The target is the bacterial nucleoside diphosphate kinase regulator. Its binding site here is a helical surface bearing both nonpolar and charged side chains.

Target sequence: MIKRKIYITEKDKVKLRNLFGKTLGMSNNDLKSMKELLEEIERAEVMTDENIDETVITMNSTFVVEDINTHKEYDYTIVYPEFADSSKNKISILAPVGTALLGYKVGDIVEWSVPAGKRKFRIKEMLYQPEAAVKSLNKVK

Starting binder, a 64-residue minibinder: SKNYMKFKDEKDFEKTMRGKIRKFKKKYGNNLKKIKEFVGYMQKKLPEKQFDKFLIYFLEVYLQ

Here is the predicted structure of the unmutated complex.
Amino acid sequence: MIKRKIYITEKDKVKLRNLFGKTLGMSNNDLKSMKELLEEIERAEVMTDENIDETVITMNSTFVVEDINTHKEYDYTIVYPEFADSSKNKISILAPVGTALLGYKVGDIVEWSVPAGKRKFRIKEMLYQPEAAVKSLNKVK
Amino acid sequence: SKNYMKFKDEKDFEKTMRGKIRKFKKKYGNNLKKIKEFVGYMQKKLPEKQFDKFLIYFLEVYLQ
């Protein structure tokens, strides 16, 4: 399997690893998602909040993706499971879409499997990255 | 302060970890308190990269 290198902050890596204990009381689908997430984290390049590129999808980032075939756009925020809310486009990191997108950058094309086959999405735009927002506040100060 | 477990190579590490996890599962099943104790112990005995792989093996064994 060929996958692009992803980027993750040390802070997010620690918190995501800690989901392991919470996942043990969850469904088999959540356990499978957690395994996939741990595999991504294991191969990820770890960055500080200061050094992570502003276009990388981090936890609690809000961004736009485009389906390559239909050109339909979706706004998503990747969140921890307890904050998931599909009515506000807040998707759990344990959902397939969340697991597939974490650590990729604007411009990347990301692929994941659905029952009907493989879907490809372009990460089109970063709307809000928490790490970048903090850096902007520190520049003013 | 670091008293890490030692292994011959990656194959030895994986085989040993899966063996420990299978033995643990047979004895304790889904006992969350025992799982947290086991995982916490292993976190202290493995360097970070090996610990991350251990967690992956743990879930693989439990998903079978």
């Amino acid at each position: 399997m060929i996958k692009r290198k992803i980027y993750i902050t040390e802070k997010d890596k620690v918190k995501l690893r800690n989901l392991f204990g919470k996942t043990l009381g969850m469904s088999n689908n959540d356990l499978k998602s957690m395994k996939e997430l741990l595999e991504e984290i294991e191969r990820a390049e770890v960055m500080t909040d200061e050094n992570i590129d502003e276009t990388v999808i981090t936890m609690n980032s809000t961004f736009v993706v485009e389906d390559i075939n239909t050109h339909k756009e979706y706004d998503y925020t990747i969140v921890y499971p307890e904050f998931a809310d599909s009515s506000k486009n807040k998707i759990s990191i344990l959902a397939p879409v969340g697991t597939a997108l974490l650590g990729y950058k604007v411009g990347d094309i990301v692929e994941w499997s659905v029952p009907a086959g493989k879907r490809k999405f372009r990460i089109k735009e970063m709307l809000y990255q928490p790490e970048a927002a903090v850096k902007s506040l520190n520049k003013v100060k | 302060s670091k008293n890490y477990m030692k292994f011959k190579d990656e194959k030895d590490f994986e085989k040993t970890m899966r063996g420990k996890i299978r033995k643990f599962k047979k004895k304790y099943g889904n006992n969350l308190k025992k799982i947290k104790e086991f995982v916490g112990y292993m976190q202290k005995k493995l360097p970070e990269k090996q610990f991350d792989k251990f967690l992956i093996y743990f879930l693989e064994v439990y998903l079978q």

All structures and binding effects are computed predictions rather than measurements. Each step makes substitutions in the best design so far and is compared with it; they carry forward only where stated.

## Step 1: Position 2

Does K2P compromise recognition of the target?

Prediction: No, recognition is essentially unaffected. Neither lysine nor proline makes lasting contact with the target from this binder loop.

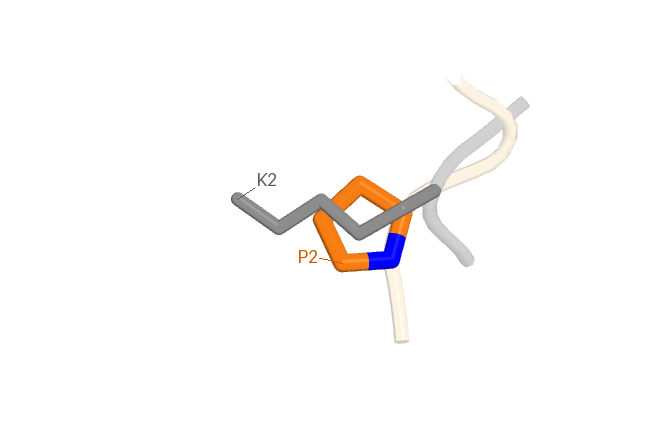
K2P, with no target residue near enough to draw; close-ups show old side chains in gray, new ones in orange and target residues in blue. These views use one predicted model apiece and draw its polar contacts as dashes; the description keeps to bonds found in a majority of the models.

## Step 2: Position 59

Does L59K leave the binder's affinity intact?

Prediction: No, expected affinity drops sharply. Leu59, in binder helix 3, rests against target Phe20, Met34 and Lys35. The lysine variant cannot be placed reliably, plausibly because burying a charge here is costly.

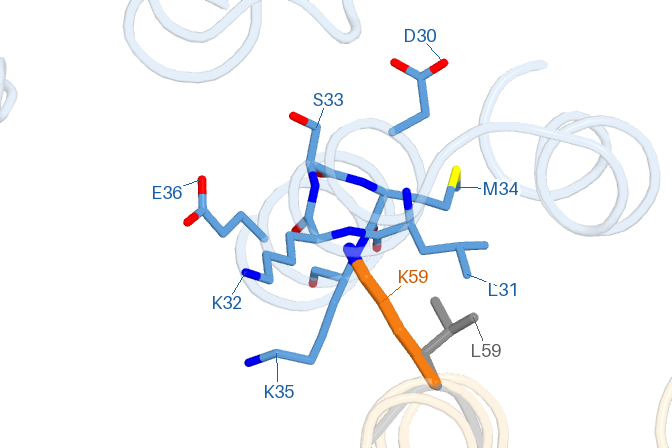
L59K overlaid on the earlier pose, near target Leu31, Met34 and Lys35.

## Step 3: Position 35

Would I35V be a gain or a loss for binding?

Prediction: Neither one. The smaller valine keeps isoleucine's contact from binder helix 2 to target Leu24, which binder Phe58 now also touches.

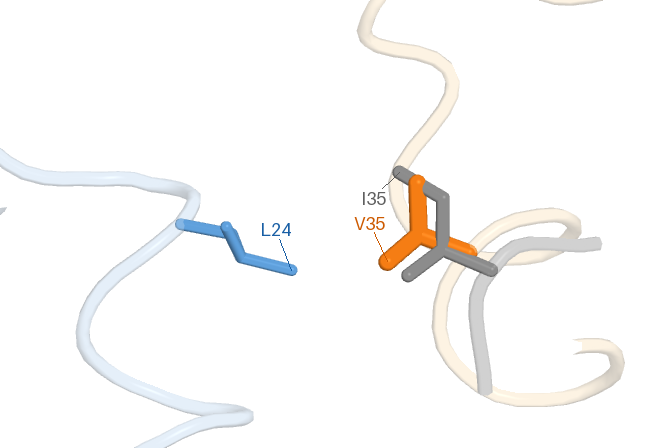
I35V beside target Leu24.

## Step 4: Positions 59, 60 and 63

Judge the L59Y, E60D and L63M variant: does binding drop?

Prediction: Yes, modelled binding drops steeply. Tyr59 reaches more target residues than leucine, hydrogen bonding to Thr23 and the Phe20 backbone. Asp60 keeps the salt bridge to target Lys35, and Met63 still meets target Leu31 and Lys32. Tyrosine may crowd the site, but no single substitution can be blamed.

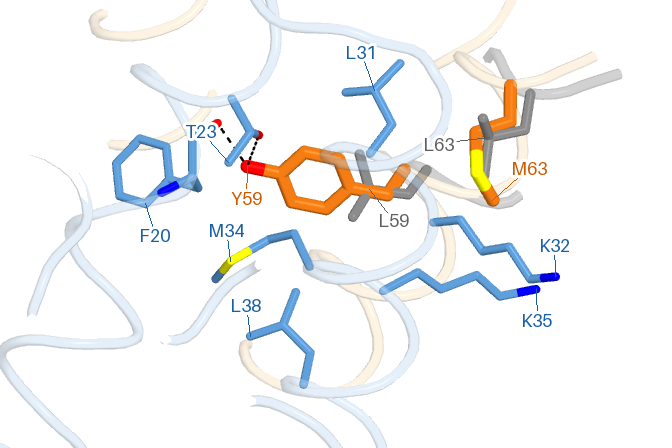
L59Y and L63M among target Phe20, Thr23, Leu31 and Lys35.

## Step 5: Position 35

Does I35M compromise recognition?

Prediction: No, computed recognition improves, and I35M carries forward. Methionine still touches target Leu24, and its flexible chain may fit better than branched isoleucine or valine. Binder Phe58 also reaches that leucine, as it does without benefit in step 3, while binder Glu48 and Asp52 lose their salt bridges to target Lys13.

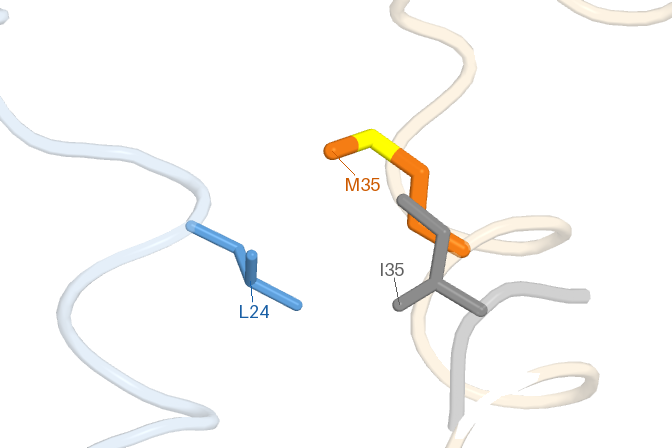
I35M beside target Leu24.

## Step 6: Positions 58, 59 and 63

Do F58Y, L59H and L63R leave affinity intact?

Prediction: No, expected affinity falls greatly, and no dependable binding arrangement emerges. The original helix 3 residues cover target Phe20, Leu24, Leu31 and Met34. All three replacements are more polar, which together probably suits this oily patch poorly.

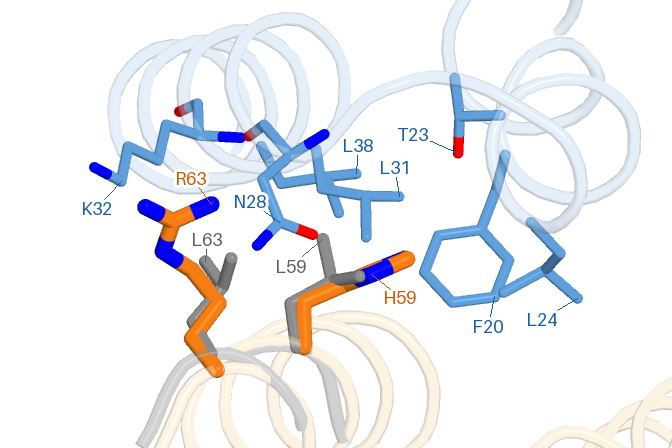
L59H and L63R overlaid on the earlier pose, near target Phe20, Leu31 and Lys32.

## Step 7: Position 32

Would L32Y be a gain or a loss?

Prediction: A large loss in modelled binding. Leu32, in binder helix 2, lies against target Leu24 and Gly25, whereas tyrosine meets Gly21 and Leu24. Its ring may be too bulky so near the target backbone.

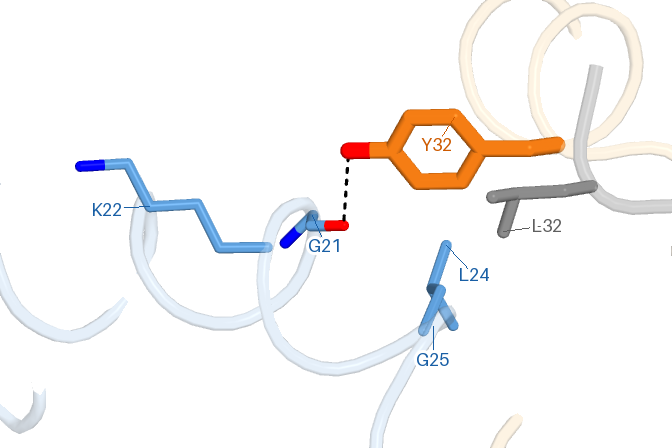
L32Y near target Gly21, Leu24 and Gly25.

## Step 8: Position 52

Judge the D52L variant: does binding drop?

Prediction: No, computed binding climbs, and D52L is kept. This helix 3 position gives up its salt bridge to target Arg17 but still touches it, and now reaches target Glu42. Packing against the carbon stretches of these charged side chains apparently outweighs the ion pair.

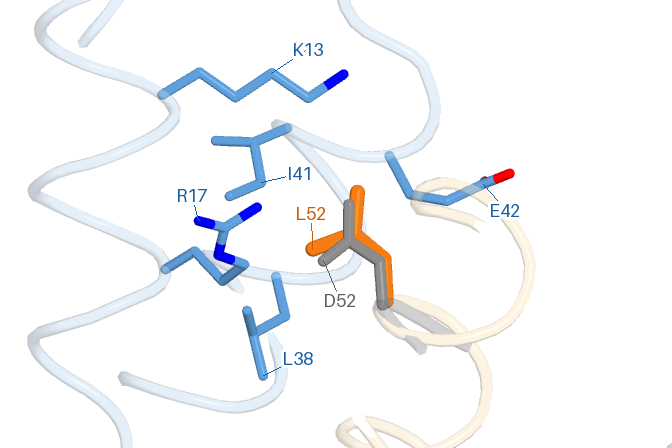
D52L near target Arg17, Leu38, Ile41 and Glu42.

## Step 9: Positions 23, 28 and 61

Do K23E, Y28H and V61I compromise recognition?

Prediction: No, recognition is about the same. These positions in binder helices 1 and 3 have no stable target contact before or after. Binder Glu60 loses its salt bridge to target Lys35 without evident cost.

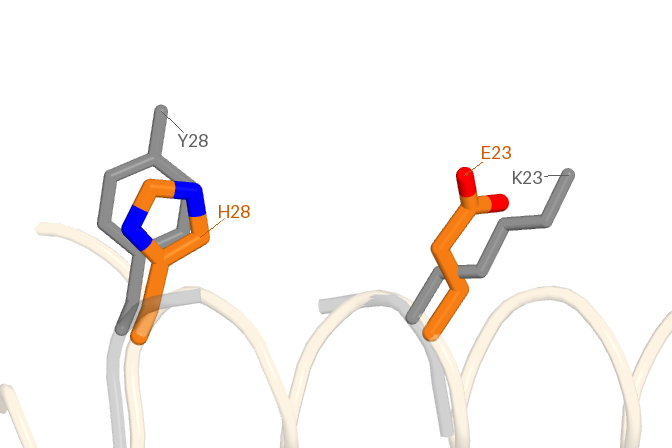
K23E and Y28H, with no target residue near enough to draw.

## Step 10: Position 18

Does R18Y leave affinity intact?

Prediction: Yes, expected affinity is intact. Neither residue engages the target from binder helix 1. The bridge from binder Glu60 to target Lys35 again disappears, suggesting it contributes little.

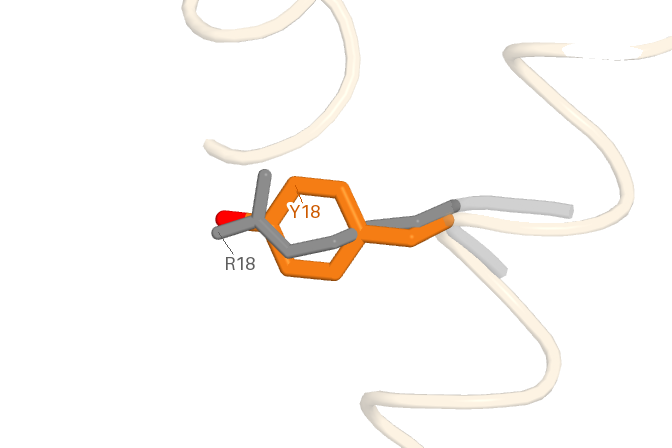
R18Y, with no target residue in drawing range.

## Step 11: Positions 18, 42 and 51

Would R18Y, M42F and F51S together be a gain or a loss?

Prediction: Neither one. In binder helix 3, Ser51 hydrogen bonds to target Arg17 where phenylalanine leans against it, possibly an even trade. Positions 18 and 42 stay out of steady contact.

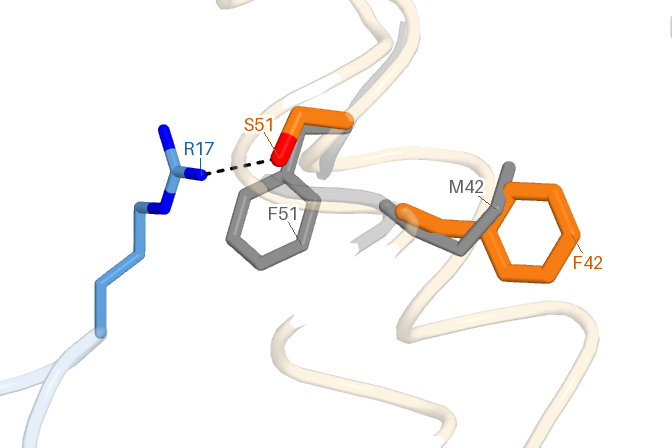
F51S and M42F, with target Arg17.

## Step 12: Positions 2, 51 and 57

Judge the K2P, F51S and Y57L variant: does binding drop?

Prediction: No, modelled binding climbs, and all three carry forward. Ser51 again hydrogen bonds to target Arg17, while positions 2 and 57 remain off the interface. Binder Leu52 gains target Ile41, and binder Ile56 gains target Lys35 and Glu42, though other contacts lapse. The gain cannot be assigned to one substitution.

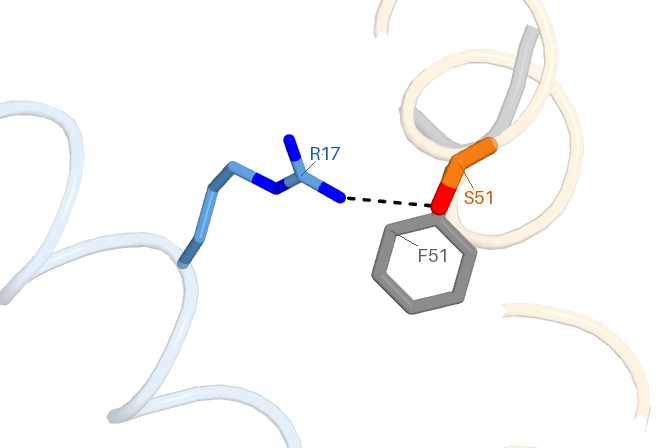
F51S beside target Arg17.

## Step 13: Position 55

Does L55E compromise recognition?

Prediction: No, recognition is little changed. Glutamate keeps leucine's contact from helix 3 to target Phe20 and adds a salt bridge to target Arg17, which may offset the cost of placing a charge beside the ring.

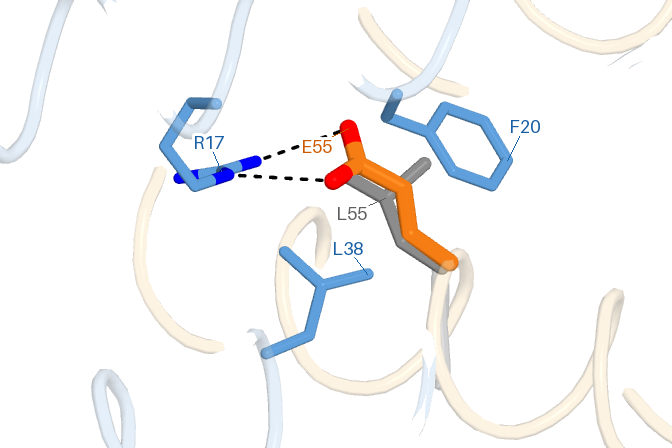
L55E near target Arg17, Phe20 and Leu38.

## Step 14: Position 60

Does E60F leave affinity intact?

Prediction: No, computed affinity drops heavily. Both side chains touch target Lys35 from helix 3, but phenylalanine cannot complement its charge. Binder Ser51 also loses its hydrogen bond to target Arg17. These changes may only partly explain so large a loss.

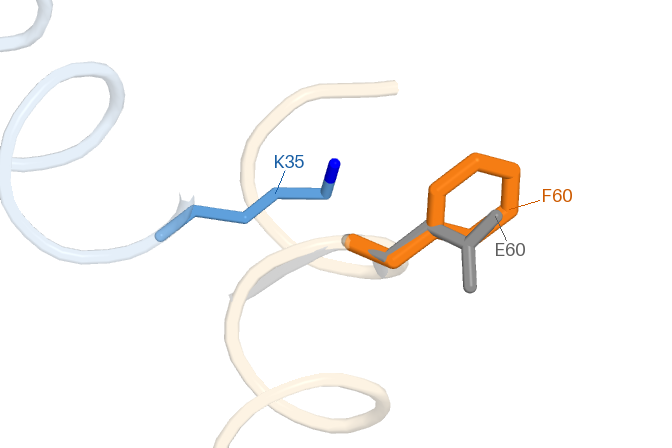
E60F beside target Lys35.

## Step 15: Positions 28, 52 and 62

Would Y28H, L52D and Y62I be a gain or a loss?

Prediction: A loss in expected binding. Asp52 regains the salt bridge to target Arg17, but gives up packing against target Leu38, Ile41 and Glu42 and brings a like charge near that glutamate. The other positions make no lasting contact, and step 8 points to L52D as the likely cause.

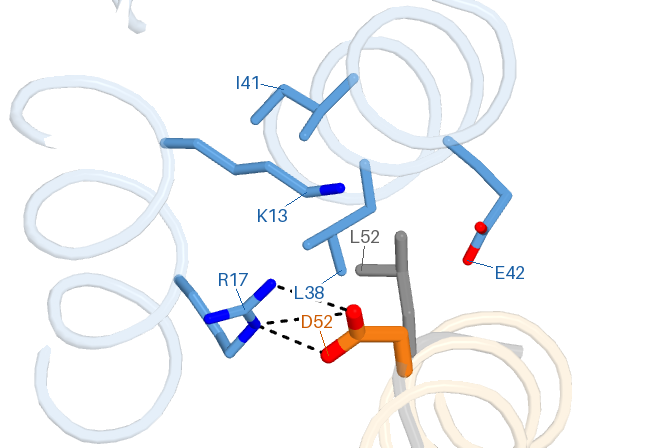
L52D near target Arg17, Leu38, Ile41 and Glu42.

## Step 16: Position 35

Judge the M35Y variant: does binding drop?

Prediction: Yes, modelled binding drops sharply. Tyrosine keeps the contact with target Leu24 and adds target Phe20 and Gly21, including a hydrogen bond to the Phe20 backbone. The rigid ring may nevertheless fit poorly where valine, isoleucine and methionine are accommodated.

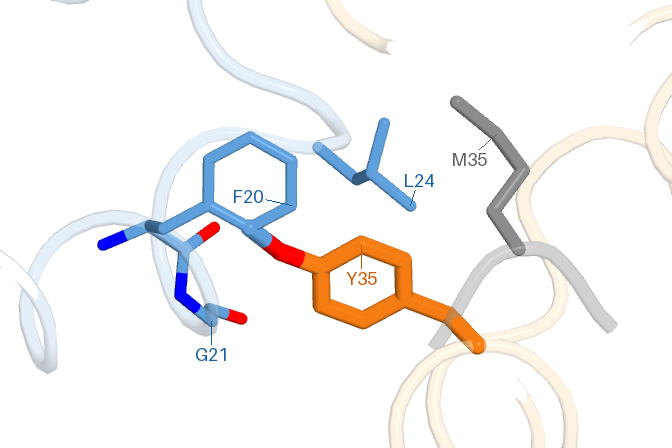
M35Y near target Phe20, Gly21 and Leu24.

## Step 17: Position 63

Does L63G compromise recognition?

Prediction: Yes, computed recognition is badly compromised. Glycine loses leucine's contacts with target Asn28, Leu31 and Lys32, and binder Leu59 also parts from target Leu31. Glycine may additionally loosen the end of helix 3.

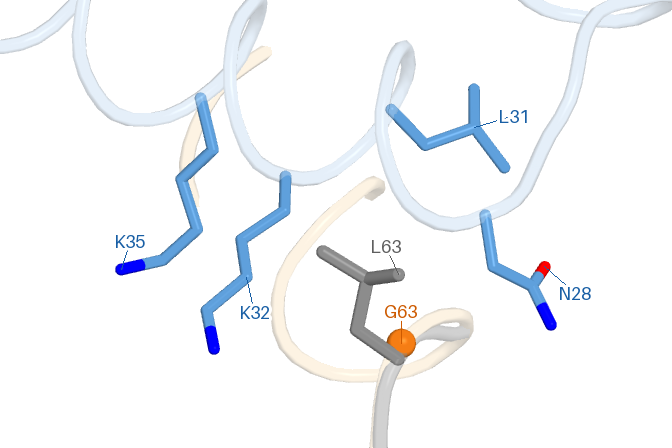
L63G near target Asn28, Leu31, Lys32 and Lys35.

## What this target wants

The best design combines K2P, I35M, F51S, D52L and Y57L. It is predicted to be far better than the start, with a confidently modelled interface.

Final sequence: SPNYMKFKDEKDFEKTMRGKIRKFKKKYGNNLKKMKEFVGYMQKKLPEKQSLKFLILFLEVYLQ

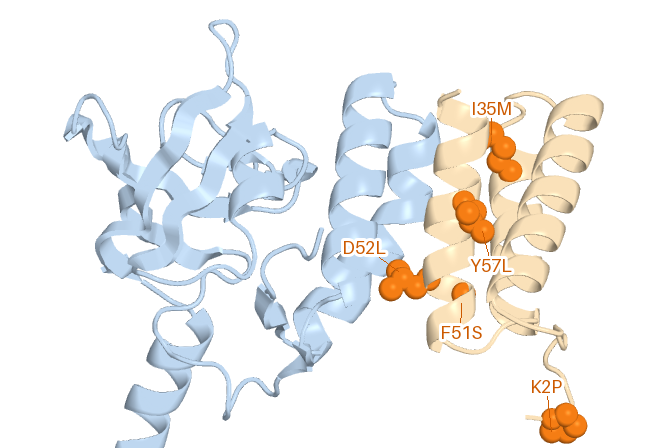
The final complex, with the target pale blue, the binder pale orange and side chains that differ from the start as orange spheres.

The predictions favor nonpolar side chains from binder helices 2 and 3 over target Phe20, Leu24, Leu31 and Met34. Binder Leu32, Met35, Val39, Phe58, Leu59 and Leu63 supply this cover, with flexible methionine the best residue tried at position 35. Alongside, binder Leu52 and Ile56 lie against target Leu38 and Glu42, and leucine is preferred at 52 over a salt-bridging aspartate.

Polar residues fit beside the target's charges: binder Glu48 and Ser51 at target Arg17, and binder Glu60 at target Lys35. Binder position 55 accepts either leucine or glutamate.

The predictions disfavor tyrosine at binder positions 32 and 35, lysine at 59, phenylalanine at 60, glycine at 63, and combined polar substitutions around Leu59. Extra contacts or hydrogen bonds alone do not signal stronger predicted binding.